A leucine on a short helix of the target, flanked by a methionine and another leucine, nestles among the side chains of the starting nanobody. The target is a putative polyhydroxyalkanoic acid system protein from Hydrocarboniphaga.

Target sequence: MADIEVVRAHGRSVAEARQIVDGLIGKLAKEFDLKHAWDGDTLKFERSGLSGQMAITAQDVKISAKLGMLLKPMKGRIEKEILGMLDRKLA

Starting nanobody: QVQLVESGGGSVQAGGSLRLSCAASGSLGDYDTVGWFRQAPGKEREGVAALDTGDGGTYYANSVKGRFTVSLDNAKNTVYLQMNSLKPEDTALYYCAANRLFRGSLGLSPPAYYWGQGTQVTVSA

Predicted structure:
Amino acid sequence: MADIEVVRAHGRSVAEARQIVDGLIGKLAKEFDLKHAWDGDTLKFERSGLSGQMAITAQDVKISAKLGMLLKPMKGRIEKEILGMLDRKLA
Amino acid sequence: QVQLVESGGGSVQAGGSLRLSCAASGSLGDYDTVGWFRQAPGKEREGVAALDTGDGGTYYANSVKGRFTVSLDNAKNTVYLQMNSLKPEDTALYYCAANRLFRGSLGLSPPAYYWGQGTQVTVSA
Repeated sequence: MADIEVVRAHGRSVAEARQIVDGLIGKLAKEFDLKHAWDGDTLKFERSGLSGQMAITAQDVKISAKLGMLLKPMKGRIEKEILGMLDRKLA
Repeated sequence: QVQLVESGGGSVQAGGSLRLSCAASGSLGDYDTVGWFRQAPGKEREGVAALDTGDGGTYYANSVKGRFTVSLDNAKNTVYLQMNSLKPEDTALYYCAANRLFRGSLGLSPPAYYWGQGTQVTVSA
């Protein structure tokens, strides 16, 4: 179903994790030209050929994304970029 | 910006082959991926094949694996779709597409998604 699925524990409050995710989406939106909006504690994002969400729980951030055909050959590069940014922000 | 023009469509009997071409006005090497989509009457547009211009990696829809091959000729600035063992269900308008996802550190053009006008492929039983 999803092409990218990542879970990372955050060790923070939901409010702190939400601020971190909000900062992360700001960088990702610039890099990937994404539209984004919060729906509760879930940040939804999309552009042509890429859509997904970042869901915040008390324990973790869960990221899932679907890739359209043109982005599937570069799934690994996209995943590494997302994880690298997330690791840096949660450290 | 790139303009994409498809050609090579036509009518063929089931089991036959066709090669589609997509000529680009700008360098396709400046894009992260290039590929092909198709749309049959009354159906949604679907992805067929894609190629990573950096490492040559490819991805194919399950319905065309083993029968279609996407390739890029950088010298001719042209993307190809070789379609073998064609079936009536391959009948569709075929579109070339190019995508730039990452903004480079050199201040290259913003992320963009480009489409051609399409070329018709019709496969008779």

Nothing here comes from an assay: all structures and effects on binding are computed predictions. Numbering runs sequentially along each chain, without an antibody scheme.

That leucine is the target's L70, met by the binder's T33, F37, A50, N99 and Y113. Each round makes its swaps in the working design, the best binder so far.

Round 1. The binder's A50, in CDR2, rests against target M69, L70 and P73. Does A50F enhance binding?

Prediction: No, it sharply reduces binding, and no reliable complex emerges. The ring probably needs more room than this snug spot offers. A50 stays.

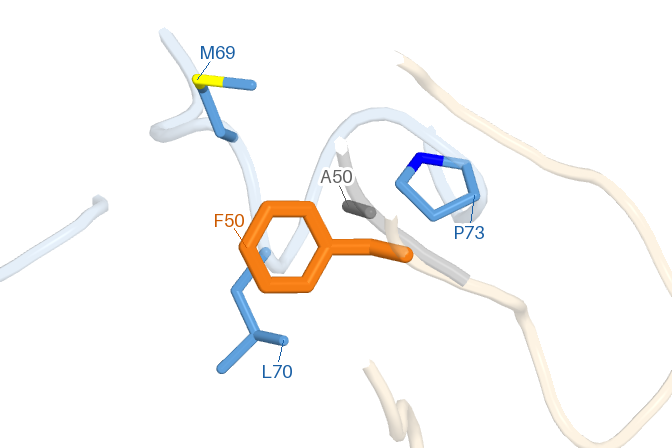
A50F beside target M69, L70 and P73, with the old side chain gray, the new one orange and target residues blue. The close-ups each come from a single predicted structure, whose polar contacts are dashed; the text counts only contacts that most of the models share.

Round 2. The binder's N99, in CDR3, touches target L70. Is N99L bad news for binding?

Prediction: No, good news: binding rises. Leucine reaches both L70 and L71 of the target, and likely suits these greasy neighbours better than an amide does. Binder D32 loses its salt bridge to target R77, and binder L101 leaves target I78, but N99L joins the working design.

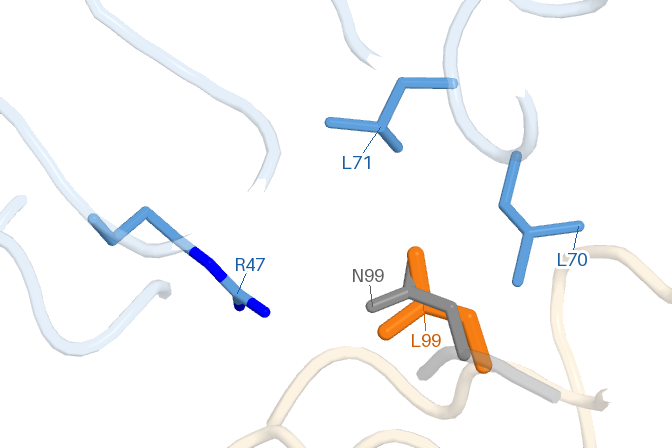
N99L with target R47, L70 and L71.

Round 3. Neither L106 nor P110, in the binder's CDR3, has a lasting contact with the target. Do L106F and P110K make the binder stick better?

Prediction: No, binding stays roughly where it was. F106 meets target E81, while K110 only grazes target E31 and F32. The swaps may each do little, or may cancel out. Neither is kept.

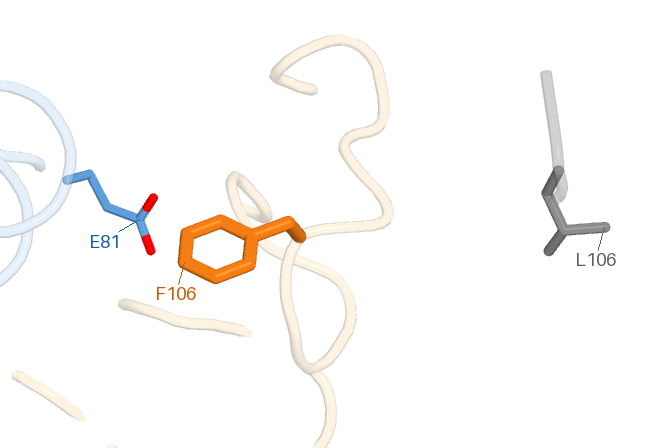
L106F near target E81, with the old binder laid onto the new pose.

Round 4. Binder A50 sits against target M69, L70 and P73, and binder L99 against target L70 and L71. Does combining A50F with L99E enhance binding?

Prediction: No, it greatly reduces binding, leaving no dependable pose. A50F does that alone, so the cost of placing a charge beside the target's leucines cannot be separated out. Both are dropped.

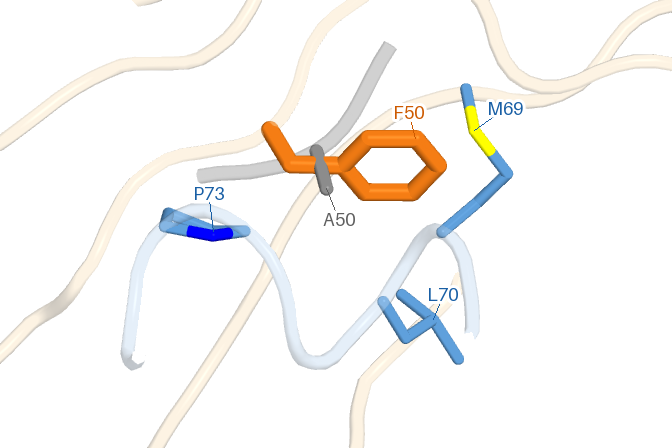
A50F with target M69, L70 and P73.

Round 5. In the binder's CDR2, D52 forms a salt bridge with target R77, and G57 brushes target P73. Are D52I and G57S bad news for binding?

Prediction: Yes, binding suffers. I52 lies against target P73 and M74, while S57 finds no regular partner. The new nonpolar contacts may not repay the lost salt bridge, though serine could share the blame. The working design stands.

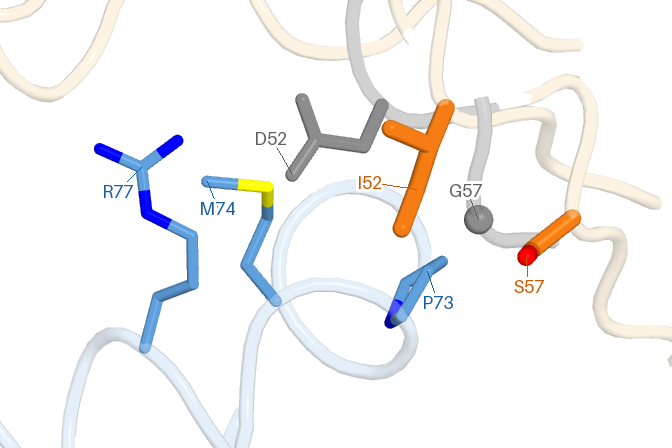
D52I and G57S with target P73, M74 and R77.

Round 6. In CDR3, binder L99 contacts target L70 and L71, and binder R103 just reaches target E31. Would L99N with R103W make the binder stick better?

Prediction: No, the pair makes binding worse and is discarded. N99 keeps target L70 and hydrogen-bonds to R47, but loses L71. W103 leans on target E31 and hydrogen-bonds to the backbone of target K30. Undoing round 2 plausibly explains the decline.

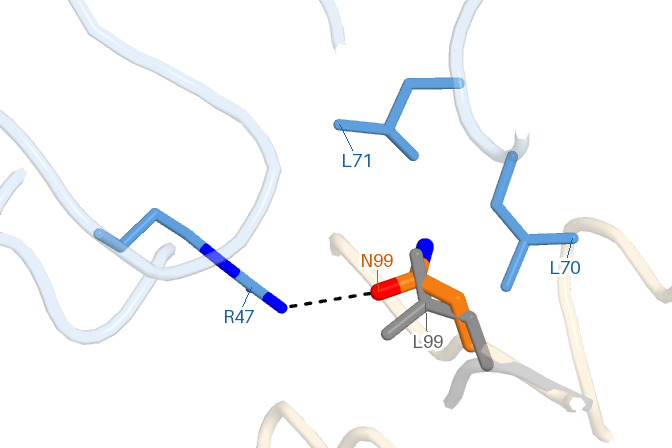
L99N with target R47, L70 and L71.

Round 7. Binder A50 still faces target M69, L70 and P73. Does the A50M variant enhance binding?

Prediction: No, binding falls steeply, and the binder cannot be placed with confidence. Flexible methionine fares like rigid phenylalanine, suggesting that size is the obstacle. Alanine remains.

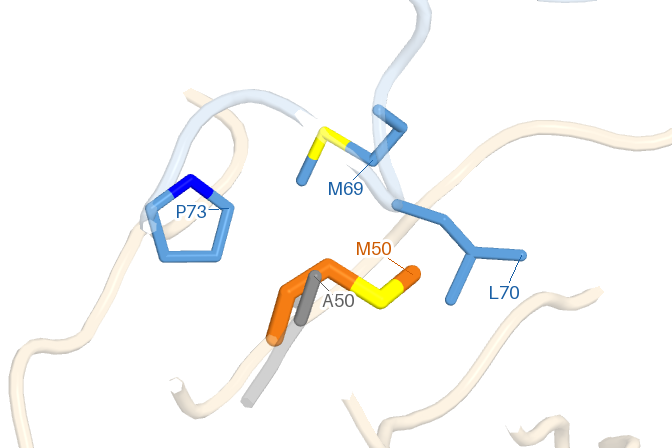
A50M beside target M69, L70 and P73.

Round 8. Binder L51, in CDR2, makes only glancing contact with target P73. Is L51V bad news?

Prediction: No, it's neutral news for binding. Valine skims the same proline, so this side chain probably contributes little to the interface. L51 stays.

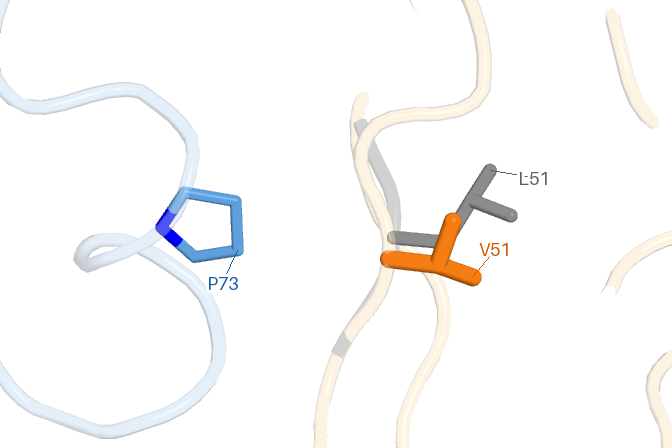
L51V near target P73.

Round 9. Binder L101, in CDR3, lies against target F32 and L71. Does L101M help the binder stick?

Prediction: No, binding is about the same. Methionine contacts target M74 instead, apparently trading one hydrophobic patch for another of similar worth. The swap is not adopted.

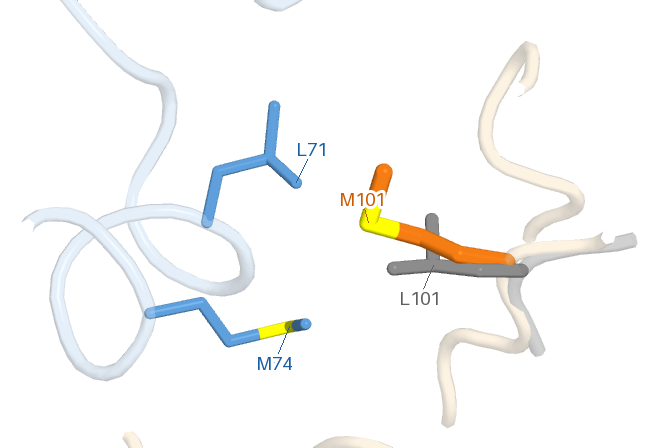
L101M with target L71 and M74, the old binder overlaid on the new pose.

Round 10. Binder D52 still pairs with target R77. Does D52L enhance binding?

Prediction: No, it reduces binding. Leucine touches target P73 and M74, but the salt bridge goes, binder R103 now sits near the similarly positive target R77, and binder D32 and T33 lose target M74. The acid seems useful for balancing charge in this pose, and it stays.

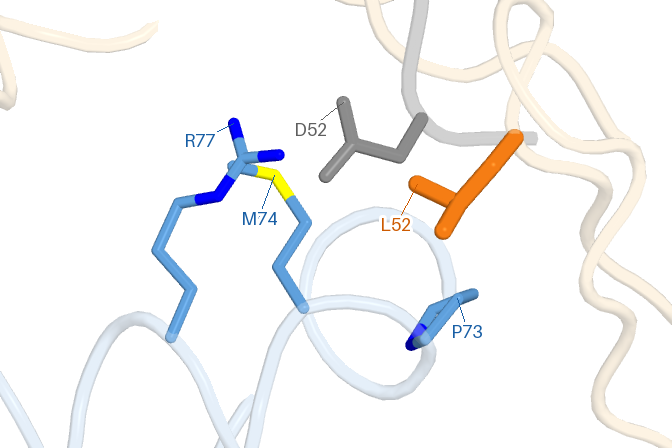
D52L with target P73, M74 and R77.

Round 11. Binder D32, in CDR1, touches target M74, while binder P110 has no steady partner. Are D32N and P110K bad news for binding?

Prediction: No, very good news: binding rises greatly, and both enter the working design. N32 keeps target M74, and K110 settles against target E31 and F32. Lysine's long, positively tipped chain plausibly suits an acid next to an aromatic ring, though this round cannot divide the credit.

Other contacts rearrange. Binder S105 hydrogen-bonds to target E31, binder L101 meets target R77, and binder D52 exchanges its salt bridge for contact with target P73. Binder T33 and A50 lose target M74 and P73, respectively.

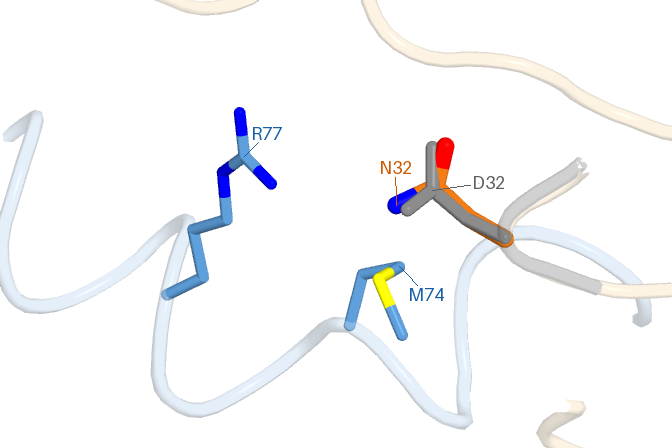
D32N with target M74 and R77, the old binder laid onto the new pose.

Round 12. Binder G35, in CDR1, grazes target L70, and binder Y59, in CDR2, rests on target P73. Do G35T and Y59F make the binder stick better?

Prediction: No, they make binding much worse, with no trustworthy pose to inspect. Threonine may crowd a space that glycine fits, but neither swap is tested alone. Both are left behind.

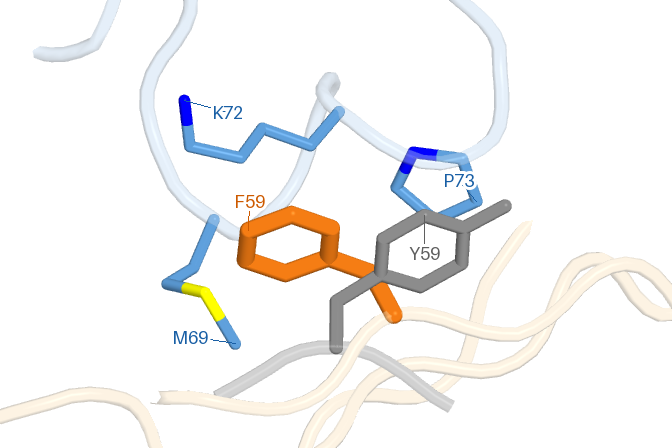
Y59F with target M69, K72 and P73.

Round 13. Binder K110 lies along target E31 and F32. Does K110P enhance binding?

Prediction: No, it reduces binding sharply. Proline makes no lasting contact, and the pose shifts. Earlier contacts return, including binder D52's salt bridge to target R77, while binder S105 loses its backbone hydrogen bond to target E31.

This isolates K110 as important, and it stays. Its neutral showing in round 3 suggests either that it needs binder N32 or that L106F offsets its benefit.

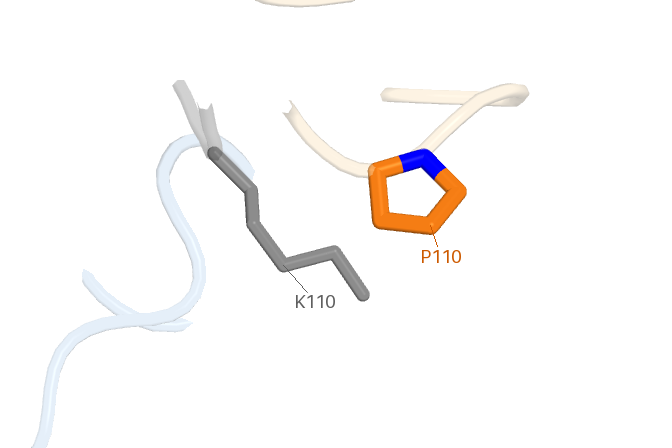
K110P with the old binder overlaid on the new pose and no target residue near enough to draw.

Round 14. Binder S109, in CDR3, hydrogen-bonds to target R77 and E81, and also makes a backbone hydrogen bond with E81. Is S109Y bad news for binding?

Prediction: Yes, binding suffers badly. Tyrosine touches both residues without those bonds, and binder L101 loses target R77. A new salt bridge from binder R103 to target E81 does not compensate. Serine, which is kept, probably fits a polar network too tight for a ring.

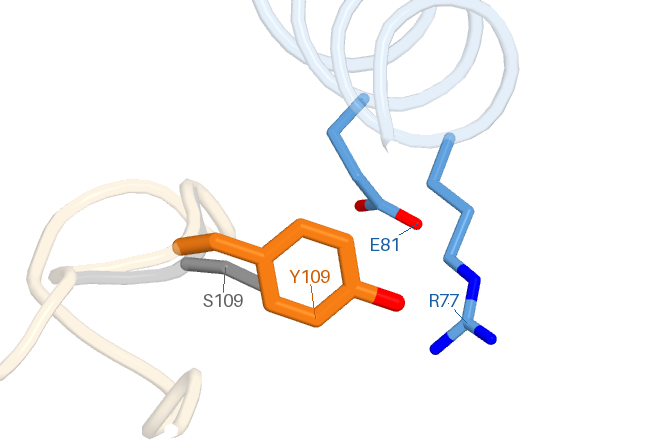
S109Y with target R77 and E81.

Round 15. Binder Y59 still leans on target P73. Does Y59L make the binder stick better?

Prediction: Yes, it improves binding. Leucine contacts target M69 and K72 as well as P73. Its compact, branched shape likely fits their nonpolar surfaces better than tyrosine's flat ring. Y59L is carried forward.

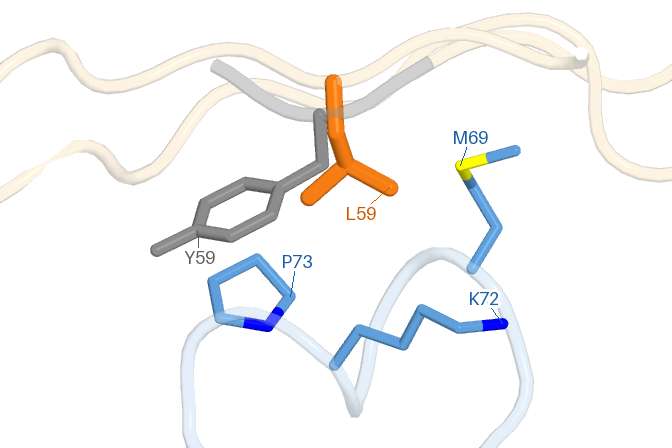
Y59L with target M69, K72 and P73.

Round 16. Binder L59 now spans target M69, K72 and P73. Does L59A enhance binding?

Prediction: No, it reduces binding. Alanine keeps target K72 and P73 but falls short of M69, the likely cause. Binder T33 regains target M74, and target P73 trades binder D52 for A50. L59 remains.

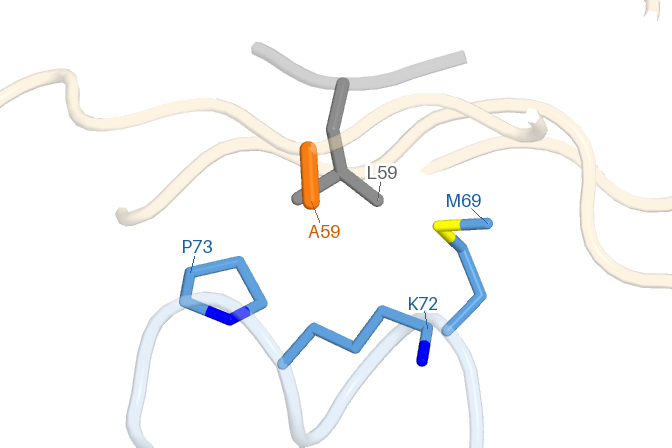
L59A with target M69, K72 and P73.

Round 17. Binder D52 currently touches target P73. Is D52I bad news for binding?

Prediction: No, it's neutral news. Isoleucine touches the same proline. Unlike in rounds 5 and 10, there is no salt bridge to lose, which probably explains the tolerance. The working design keeps D52.

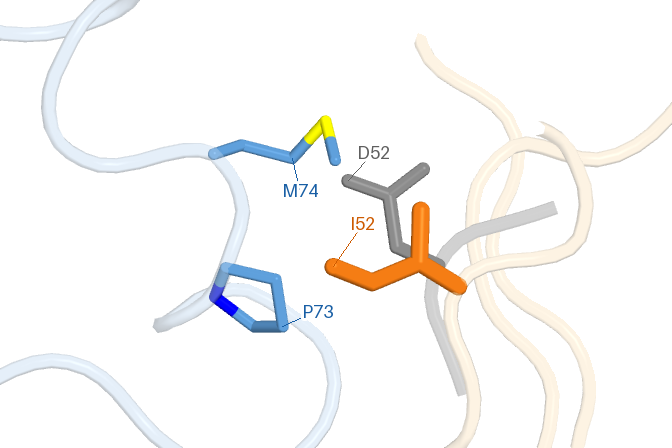
D52I with target P73 and M74.

Round 18. Binder Y113, in CDR3, presses against target L70. Would Y113D make the binder stick better?

Prediction: No, it makes binding far worse. Aspartate forms a salt bridge with target R47 but abandons L70. Covering that leucine appears to be worth much more than the charge pair, and Y113 stays.

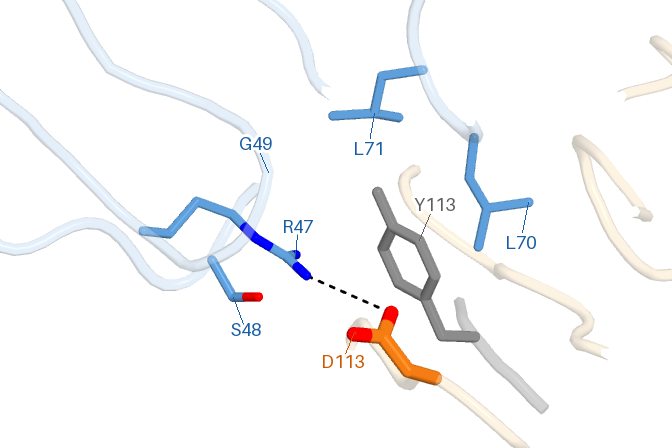
Y113D with target R47, S48, G49, L70 and L71.

Which design comes out best? It carries D32N, Y59L, N99L and P110K. Its interface is modelled with confidence, and it is predicted to bind far better than the start.

Final sequence: QVQLVESGGGSVQAGGSLRLSCAASGSLGDYNTVGWFRQAPGKEREGVAALDTGDGGTLYANSVKGRFTVSLDNAKNTVYLQMNSLKPEDTALYYCAALRLFRGSLGLSKPAYYWGQGTQVTVSA

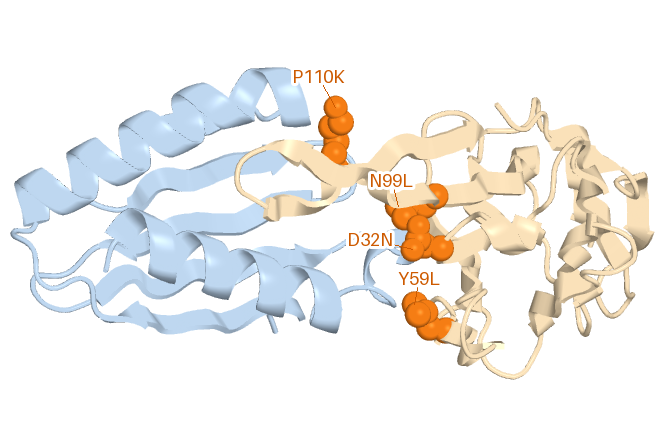
The final complex, with the target pale blue, the binder pale orange and side chains that differ from the start as orange spheres.

What does this target want from a binder? The predictions favor a close hydrophobic fit around its M69, L70, L71 and P73. On the binder, that means leucine at 99, leucine at 59 to reach target M69, and tyrosine at 113 to cover target L70, supported by T33 and F37. Position 50 does best with its small alanine.

They also favor a CDR3 that engages the neighbouring helices. Lysine at 110, in a binder carrying N32, lies against target E31 and F32, and serine at 109 hydrogen-bonds to target R77 and E81. In the final model, binder L106 and L108 also cover a hydrophobic patch including target L28 and M85, though no round isolates their contribution.

The predictions argue against bulk at binder position 50, a ring at 109, proline at 110, shortening 59 to alanine, and exchanging the ring at 113 for an acid. Aspartate at 52 appears worth protecting only where the pose lets it pair with target R77.